# Side-chain replacements in an antibody against a biotin carboxyl carrier protein

A cysteine, set in a loop beside a leucine, was the most distinctive residue of this site on the biotin carboxyl carrier protein of acetyl-CoA carboxylase from Actinomycetes. Around that nonpolar pair lay short strands and loops bearing several charged residues. The binder was an antibody Fv, numbered sequentially along VH and along VL. All structures and binding outcomes here were computed, not measured.

Target sequence: MSDVRCPLPGIFHTRPGPGKEPFVLCGDRIEAGAAIGIVEVMKQFTEIRSDVSGTVVSINVADGGTVLPGAVLIVVEED

Starting design: VH: QVQLQQSGAELVKPGASVKISCKASGVSFTKFRFNWVKQRPGKGLEWIGQINAGSGRTNYNGKFKGKATLTADKSSSTAYMQLSSLSSEDSAVYFCARFDLERGGPAMDYWGQGTSVTVSS VL: DIQMTQTTSSLSASLGDRVTISCRASQDIYNNLNWYQQKPDGTVKLLIYYADKLQSGVPSRFSGSGSGTDYSLTISNLEQEDIATYFCQQYNSLPATFGGGTKLEIK

Here is the predicted structure of the unmutated complex.
């Protein structure tokens, strides 16, 4: 089990934009480098990417939720 | 107008297998995921697993590994669940449901009518 | 696995009433919670997703609320068609799990 952690403080977004699919869902297979969310800091948006490949087994942040550096965003069961 | 049409009721003997179908219409089948849910009388709902109709990738509830096998046929827009080594505990209504990705969170936004499976004791 | 608990298994109310159905998760599920309605004929319909978002085509008298481990479905101005069993369901962690259901009856 590997945690993908937030590197920045801000507001977390689960989707790349309104009306678009979430970056990831529980049960998804992702590759290292895949975008898993966006952190908004003072109207600047940073894509957060997984550094591991595997299956997303939990999502530990609410859409629109406040995050701090080191917060667990998703948990991945590595390949 | 999404419709999920499931195959009819099954009366089967212990130890047999059954394969339930779930035909989707009104959707681009390969863009969606399909869940299967078990409901026994007087019991709640149990999630069996999910299949991505495009990739064929599956995720199972550990309780149903070895019991249920999920497949999808792109050419007929039909998801399938096979139940093996049937026992009386497998007597239930089984639903298929589409996984909605577009508007919000992951949710089962359209459900089939259910398929009753009865395992004779 | 995350356990979902609906402590009220059945509830009676009158037409026009406001009722609230509770659902509790064994751990934080970060608003990854859905509500479903199962009519007496067995048909199932999504009402609420992501804790408080109303599904298209669902009457506005339905609403969801909550966060963390505690969630609620509220039905205002109860109607005859609302006779059903209501289930919460988490999708935060695999396996997805459901509450035991709350059967709503109208006097």

In the starting model, VH R33 formed a salt bridge with target D28, CDR-H2 reached target G27, and CDR-H3 lay over target R15, E21 and L25. VL followed the target from V57 to D63 and also covered the cysteine, C26. Each trial was compared with the parent sequence, meaning the best design up to that point.

## Trial 1: VL N92→S

VL N92→S was predicted to enhance binding greatly and was carried forward. This CDR-L3 position already shared a backbone-to-backbone hydrogen bond with target I59. Serine kept it and added a side-chain bond to the I59 backbone, suggesting that its short hydroxyl group fitted the strand edge better than the longer amide.

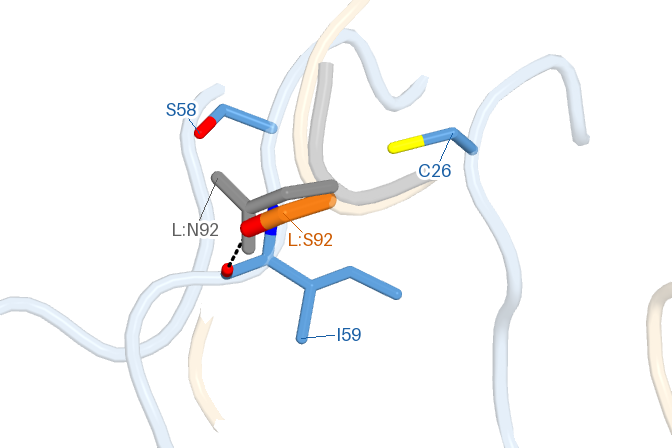
VL N92→S near target C26, S58 and I59, with the old side chain gray, the new one orange and target residues blue. In every panel, a dashed line is a polar contact in that particular model; some don't hold up in repeat predictions, and the text doesn't count them.

## Trial 2: VH R57→N and VL Y30→Q

With VH R57→N and VL Y30→Q, modelled binding was weaker than for the parent sequence. In CDR-H2, asparagine still rested against target R29 but lost arginine's hydrogen bonds to target T55 and the G27 backbone. In CDR-L1, glutamine covered target N60, V61 and A62, as tyrosine had. Either the missing bonds or the missing ring could have been responsible.

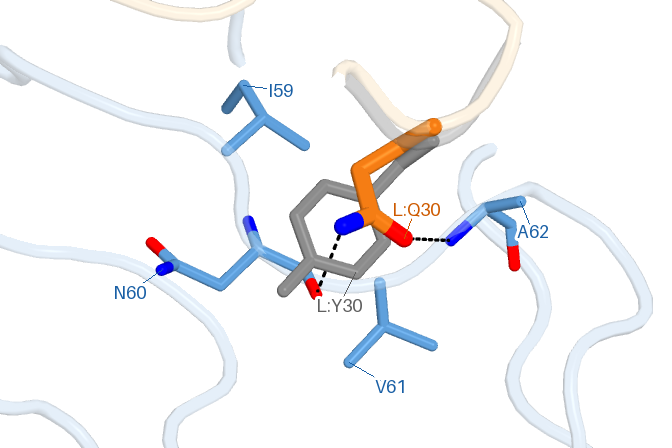
VL Y30→Q beside target I59, N60, V61 and A62.

## Trial 3: VL Y30→F and VL N32→Q

The computed verdict on VL Y30→F with VL N32→Q was a gain, and both CDR-L1 replacements were kept. Phenylalanine preserved the packing on target N60, V61 and A62 without a hydroxyl. Where asparagine had only grazed target I59, the longer glutamine lay against it and hydrogen-bonded to its backbone. VL S93 also gained a bond to target S58. Neither replacement was tested alone, so the credit belonged to the pair.

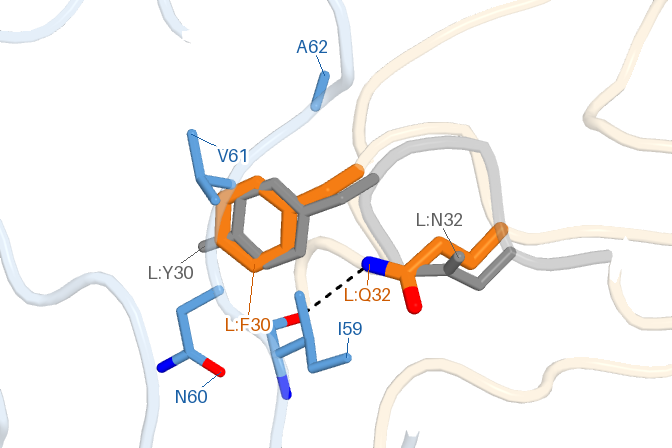
VL Y30→F and VL N32→Q along target I59 to A62.

## Trial 4: VH R57→Q

Against the parent sequence, VH R57→Q was a predicted tie, so arginine stayed. Glutamine retained the hydrogen bond to the target G27 backbone while giving up target R29 and T55. That backbone bond may therefore have been the most useful contact at this position.

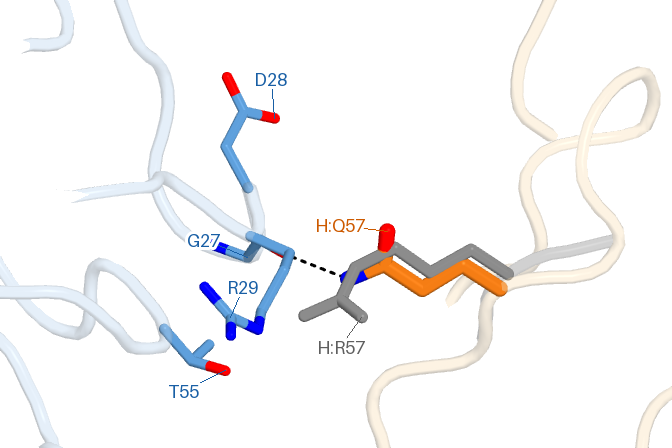
VH R57→Q near target G27, D28, R29 and T55.

## Trial 5: VH R57→K and VH E102→S

Together, VH R57→K and VH E102→S were predicted to reduce binding. Lysine kept the positive charge but held no lasting contact, losing the bond to target G27 along with the rest. In CDR-H3, serine removed a negative charge near target E21 and only brushed target R15 and G19. Any relief from repulsion was apparently too small to offset the losses.

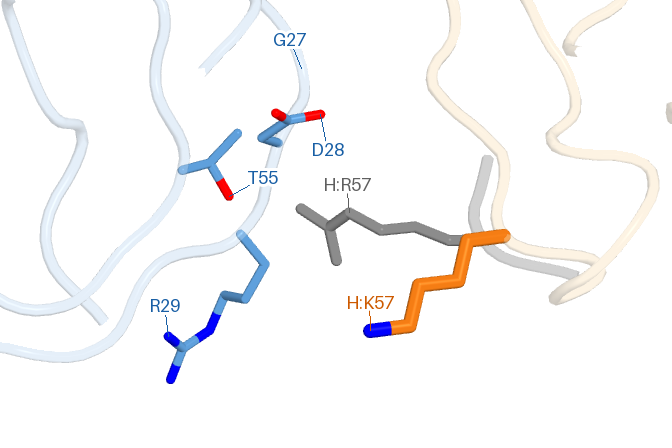
VH R57→K near target G27, D28, R29 and T55.

## Trial 6: VH E102→Y

The design carrying VH E102→Y was expected to bind about as strongly as the parent sequence and was not adopted. Tyrosine exchanged the like-charge pairing with target E21 for a hydrogen bond and packing against that residue. Meanwhile VL S93 lost its bond to target S58, which may have cancelled a local benefit.

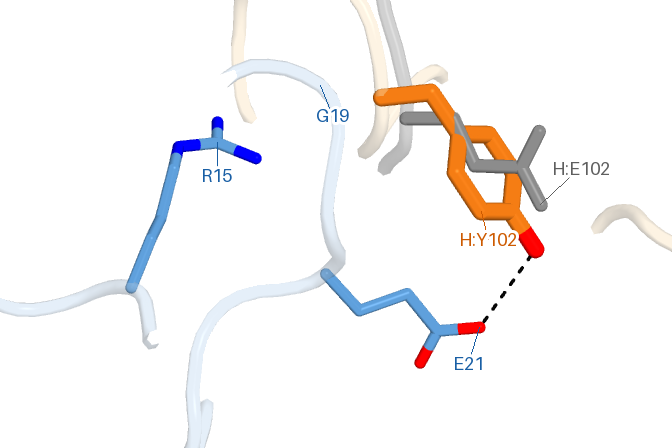
VH E102→Y with target R15, G19 and E21.

## Trial 7: VH L101→Y

VH L101→Y produced a computed gain and entered the parent sequence. Like leucine, this CDR-H3 tyrosine lay against target E21 and L25 and bonded through its backbone to target R15. It also reached target P22, and the favorable packing of aromatic rings on proline offered a plausible explanation. Elsewhere, the VH E102 backbone bonded to target R15 and VL Q32 to the target V61 backbone, while VL S93 lost its bond to target S58.

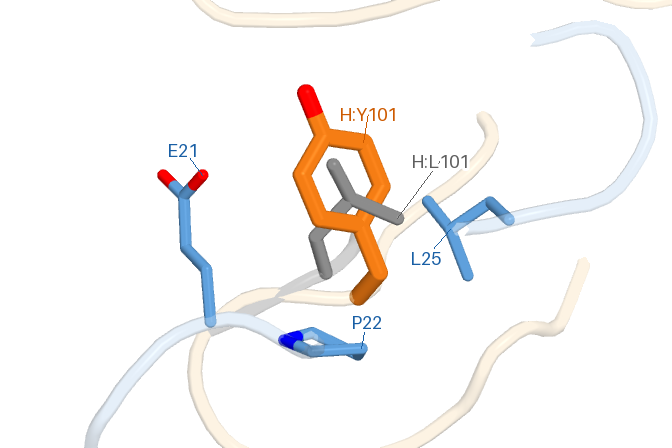
VH L101→Y beside target E21, P22 and L25.

## Trial 8: VH G104→S

VH G104→S drew level with the parent sequence in predicted binding, and glycine remained. Both residues merely skimmed target R15, so the added hydroxyl seemed to find nothing useful at this point in CDR-H3.

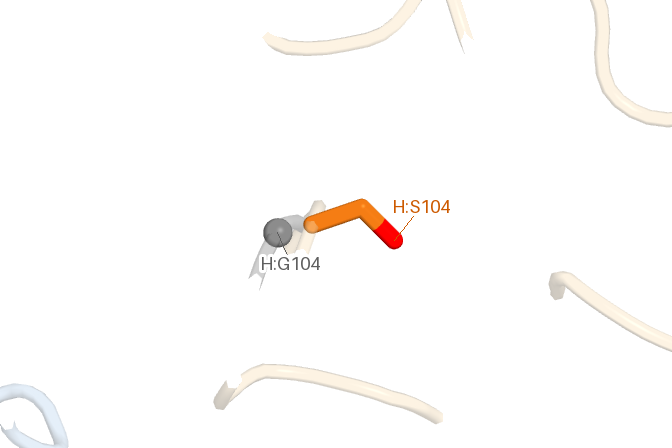
VH G104→S, with no target residue near enough to be drawn.

## Trial 9: VH N59→Q and VH Y101→N

The prediction for VH N59→Q with VH Y101→N was reduced binding. In CDR-H2, N59 had nestled against target G27 and bonded to its backbone, whereas glutamine only brushed target T55. Asparagine at VH 101 kept target L25 but lost R15, E21 and P22, and VL Q32 lost its bond to target V61. New packing by VH F99 on target L25 and VH E102 on target E21 evidently did not compensate.

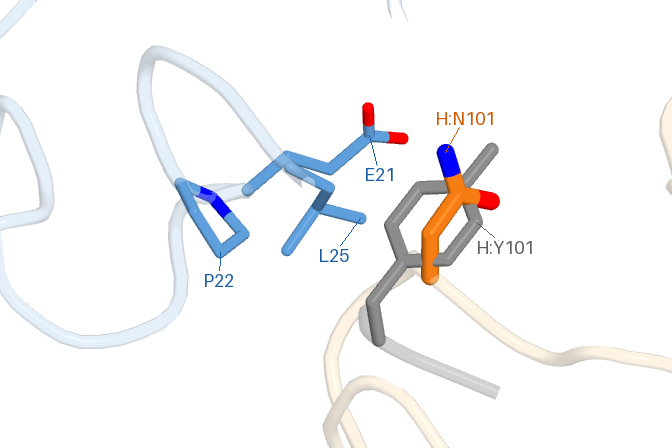
VH Y101→N beside target E21, P22 and L25.

## Trial 10: VH Y101→M and VL L94→R

With VH Y101→M and VL L94→R, modelled binding was far weaker than for the parent sequence. Methionine kept tyrosine's contacts except target P22. In CDR-L3, arginine retained the backbone bond with target V57 but traded leucine's packing on target C26 and V57 for a salt bridge with target E77. Bonds from VL Q32 to target V61 and VL S92 to target S58 also disappeared. The new charge pair seemed a poor exchange for these combined losses.

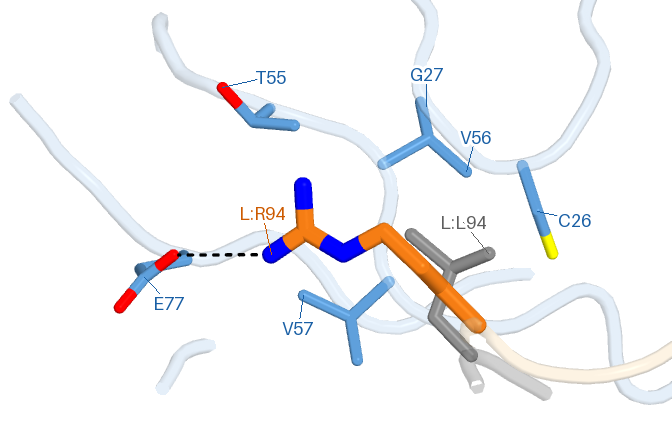
VL L94→R among target C26, V57 and E77.

## Trial 11: VH R57→E

The computed verdict on VH R57→E was a loss. Glutamate might have paired with the positive target R29, yet it scarcely reached that residue, and arginine's packing there and bond to the target G27 backbone vanished. A carboxylate cannot donate a hydrogen bond, which probably explained why it fared worse than glutamine had.

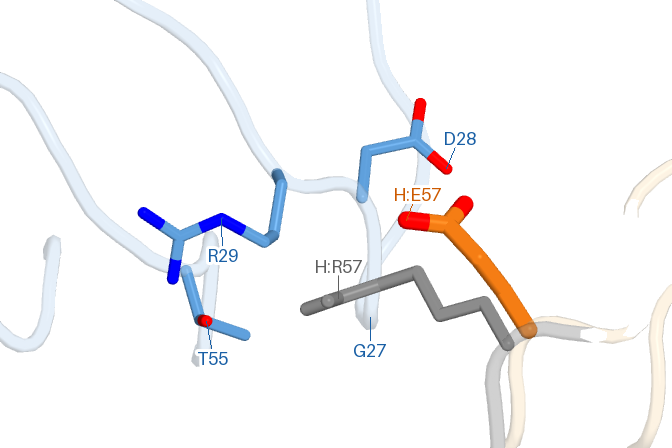
VH R57→E near target G27, D28, R29 and T55.

## Trial 12: VL N31→I

Against the parent sequence, VL N31→I was predicted to tie and was set aside. Isoleucine settled against target A62, which the CDR-L1 asparagine had only grazed. An alanine offers little surface to bury, perhaps too little to matter here.

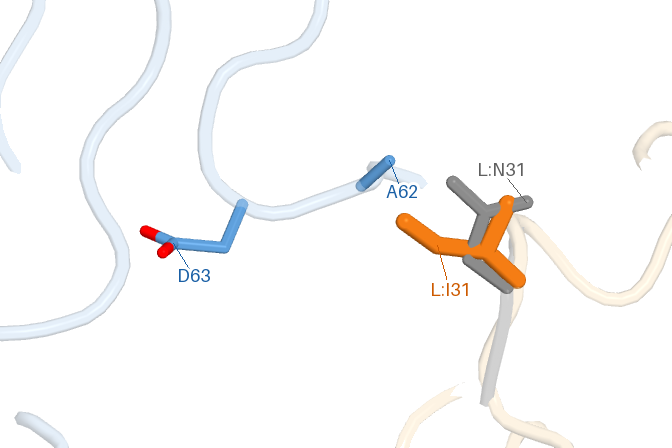
VL N31→I next to target A62 and D63.

## Trial 13: VH G105→S and VL L94→K

VH G105→S with VL L94→K was predicted to reduce binding sharply. Serine in CDR-H3, like glycine, hardly met target R15. Lysine kept the backbone bond and packing with target V57 but left target C26. Bonds from VH R57 to target G27, and from the VH Y101 and E102 backbones to target R15, were also lost. Uncovering the cysteine, restricting a flexible loop, or both could have contributed.

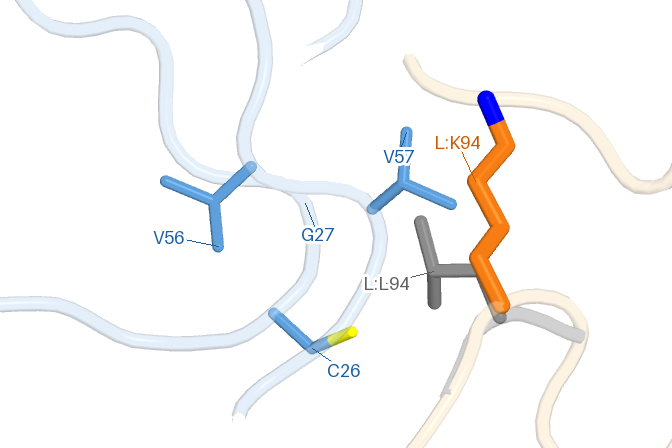
VL L94→K near target C26, G27, V56 and V57.

## Trial 14: VH R33→Y and VL L94→R

The design with VH R33→Y and VL L94→R was expected to bind far more weakly than the parent sequence. It could not be placed reliably on the target, so its contacts offered no explanation. In the parent sequence, R33 of CDR-H1 had lain against target L25 and paired with target D28, a salt bridge that tyrosine could not make, while VL L94 had covered target C26 and V57.

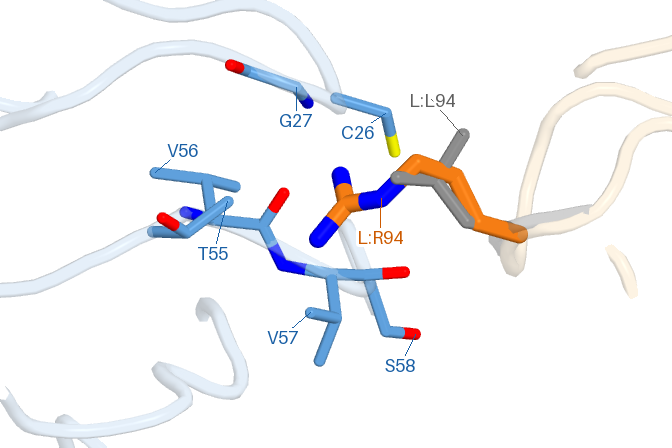
VL L94→R near target C26, V57 and S58, with the variant laid onto the earlier design's pose.

## Trial 15: VL Y50→N

The computed effect of VL Y50→N was neutral, and tyrosine stayed. This CDR-L2 tyrosine had leaned on target D63 and bonded to its backbone, whereas asparagine made no persistent contact. The contacts did not explain why so little changed.

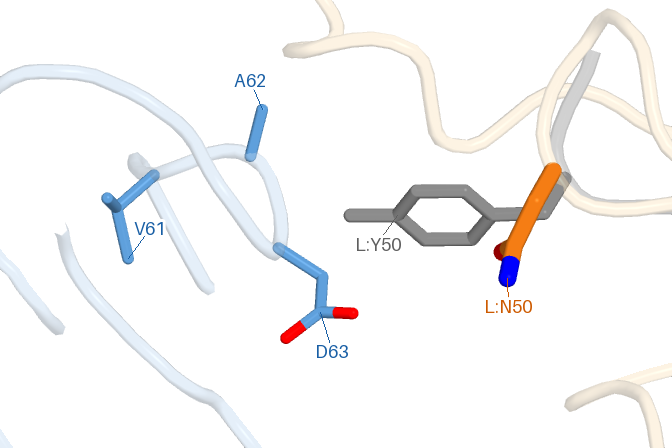
VL Y50→N near target V61, A62 and D63.

## Trial 16: VL N31→S

VL N31→S roughly matched the parent sequence in predicted binding and was not kept. Asparagine's faint touch on target A62 disappeared with serine. Together with the isoleucine result, this suggested a tolerant position at the rim of the interface.

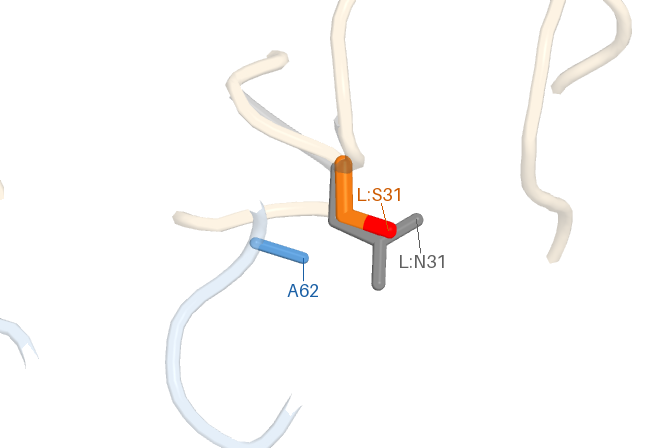
VL N31→S next to target A62.

## The best design and what the predictions favored

The best design came from trial 7 and carried VL N92→S, VL Y30→F, VL N32→Q and VH L101→Y. It was predicted to bind far better than the starting design, and its interface was modelled with confidence.

Final design: VH: QVQLQQSGAELVKPGASVKISCKASGVSFTKFRFNWVKQRPGKGLEWIGQINAGSGRTNYNGKFKGKATLTADKSSSTAYMQLSSLSSEDSAVYFCARFDYERGGPAMDYWGQGTSVTVSS VL: DIQMTQTTSSLSASLGDRVTISCRASQDIFNQLNWYQQKPDGTVKLLIYYADKLQSGVPSRFSGSGSGTDYSLTISNLEQEDIATYFCQQYSSLPATFGGGTKLEIK

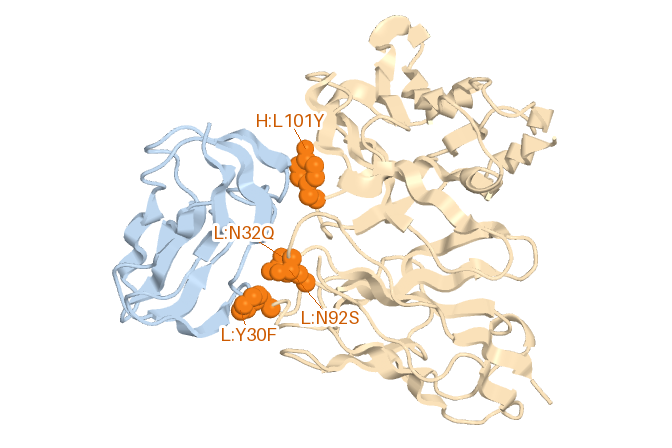
The whole final complex, with the target pale blue, the binder pale orange and side chains that differ from the start as orange spheres.

The predictions favored polar side chains of the right length to reach the target's backbone: serine at VL 92 for target I59, glutamine at VL 32 for target I59 and V61, and arginine or glutamine at VH 57 for target G27. Asparagine at VH 59 also bonded to G27, and arginine at VH 33 paired with target D28, although neither position was varied alone.

They also favored covering the target's nonpolar surface, with tyrosine at VH 101 over target P22 and L25, leucine at VL 94 over target C26 and V57, and, less certainly, an aromatic ring at VL 30. The single replacements tried at VL 31, VL 50, VH 102 and VH 104 made little difference.

The choices to avoid were side chains at VH 57 that abandoned the target G27 backbone, and long, positively charged ones at VL 94. The latter always came with another replacement, but every such design suffered a large predicted loss.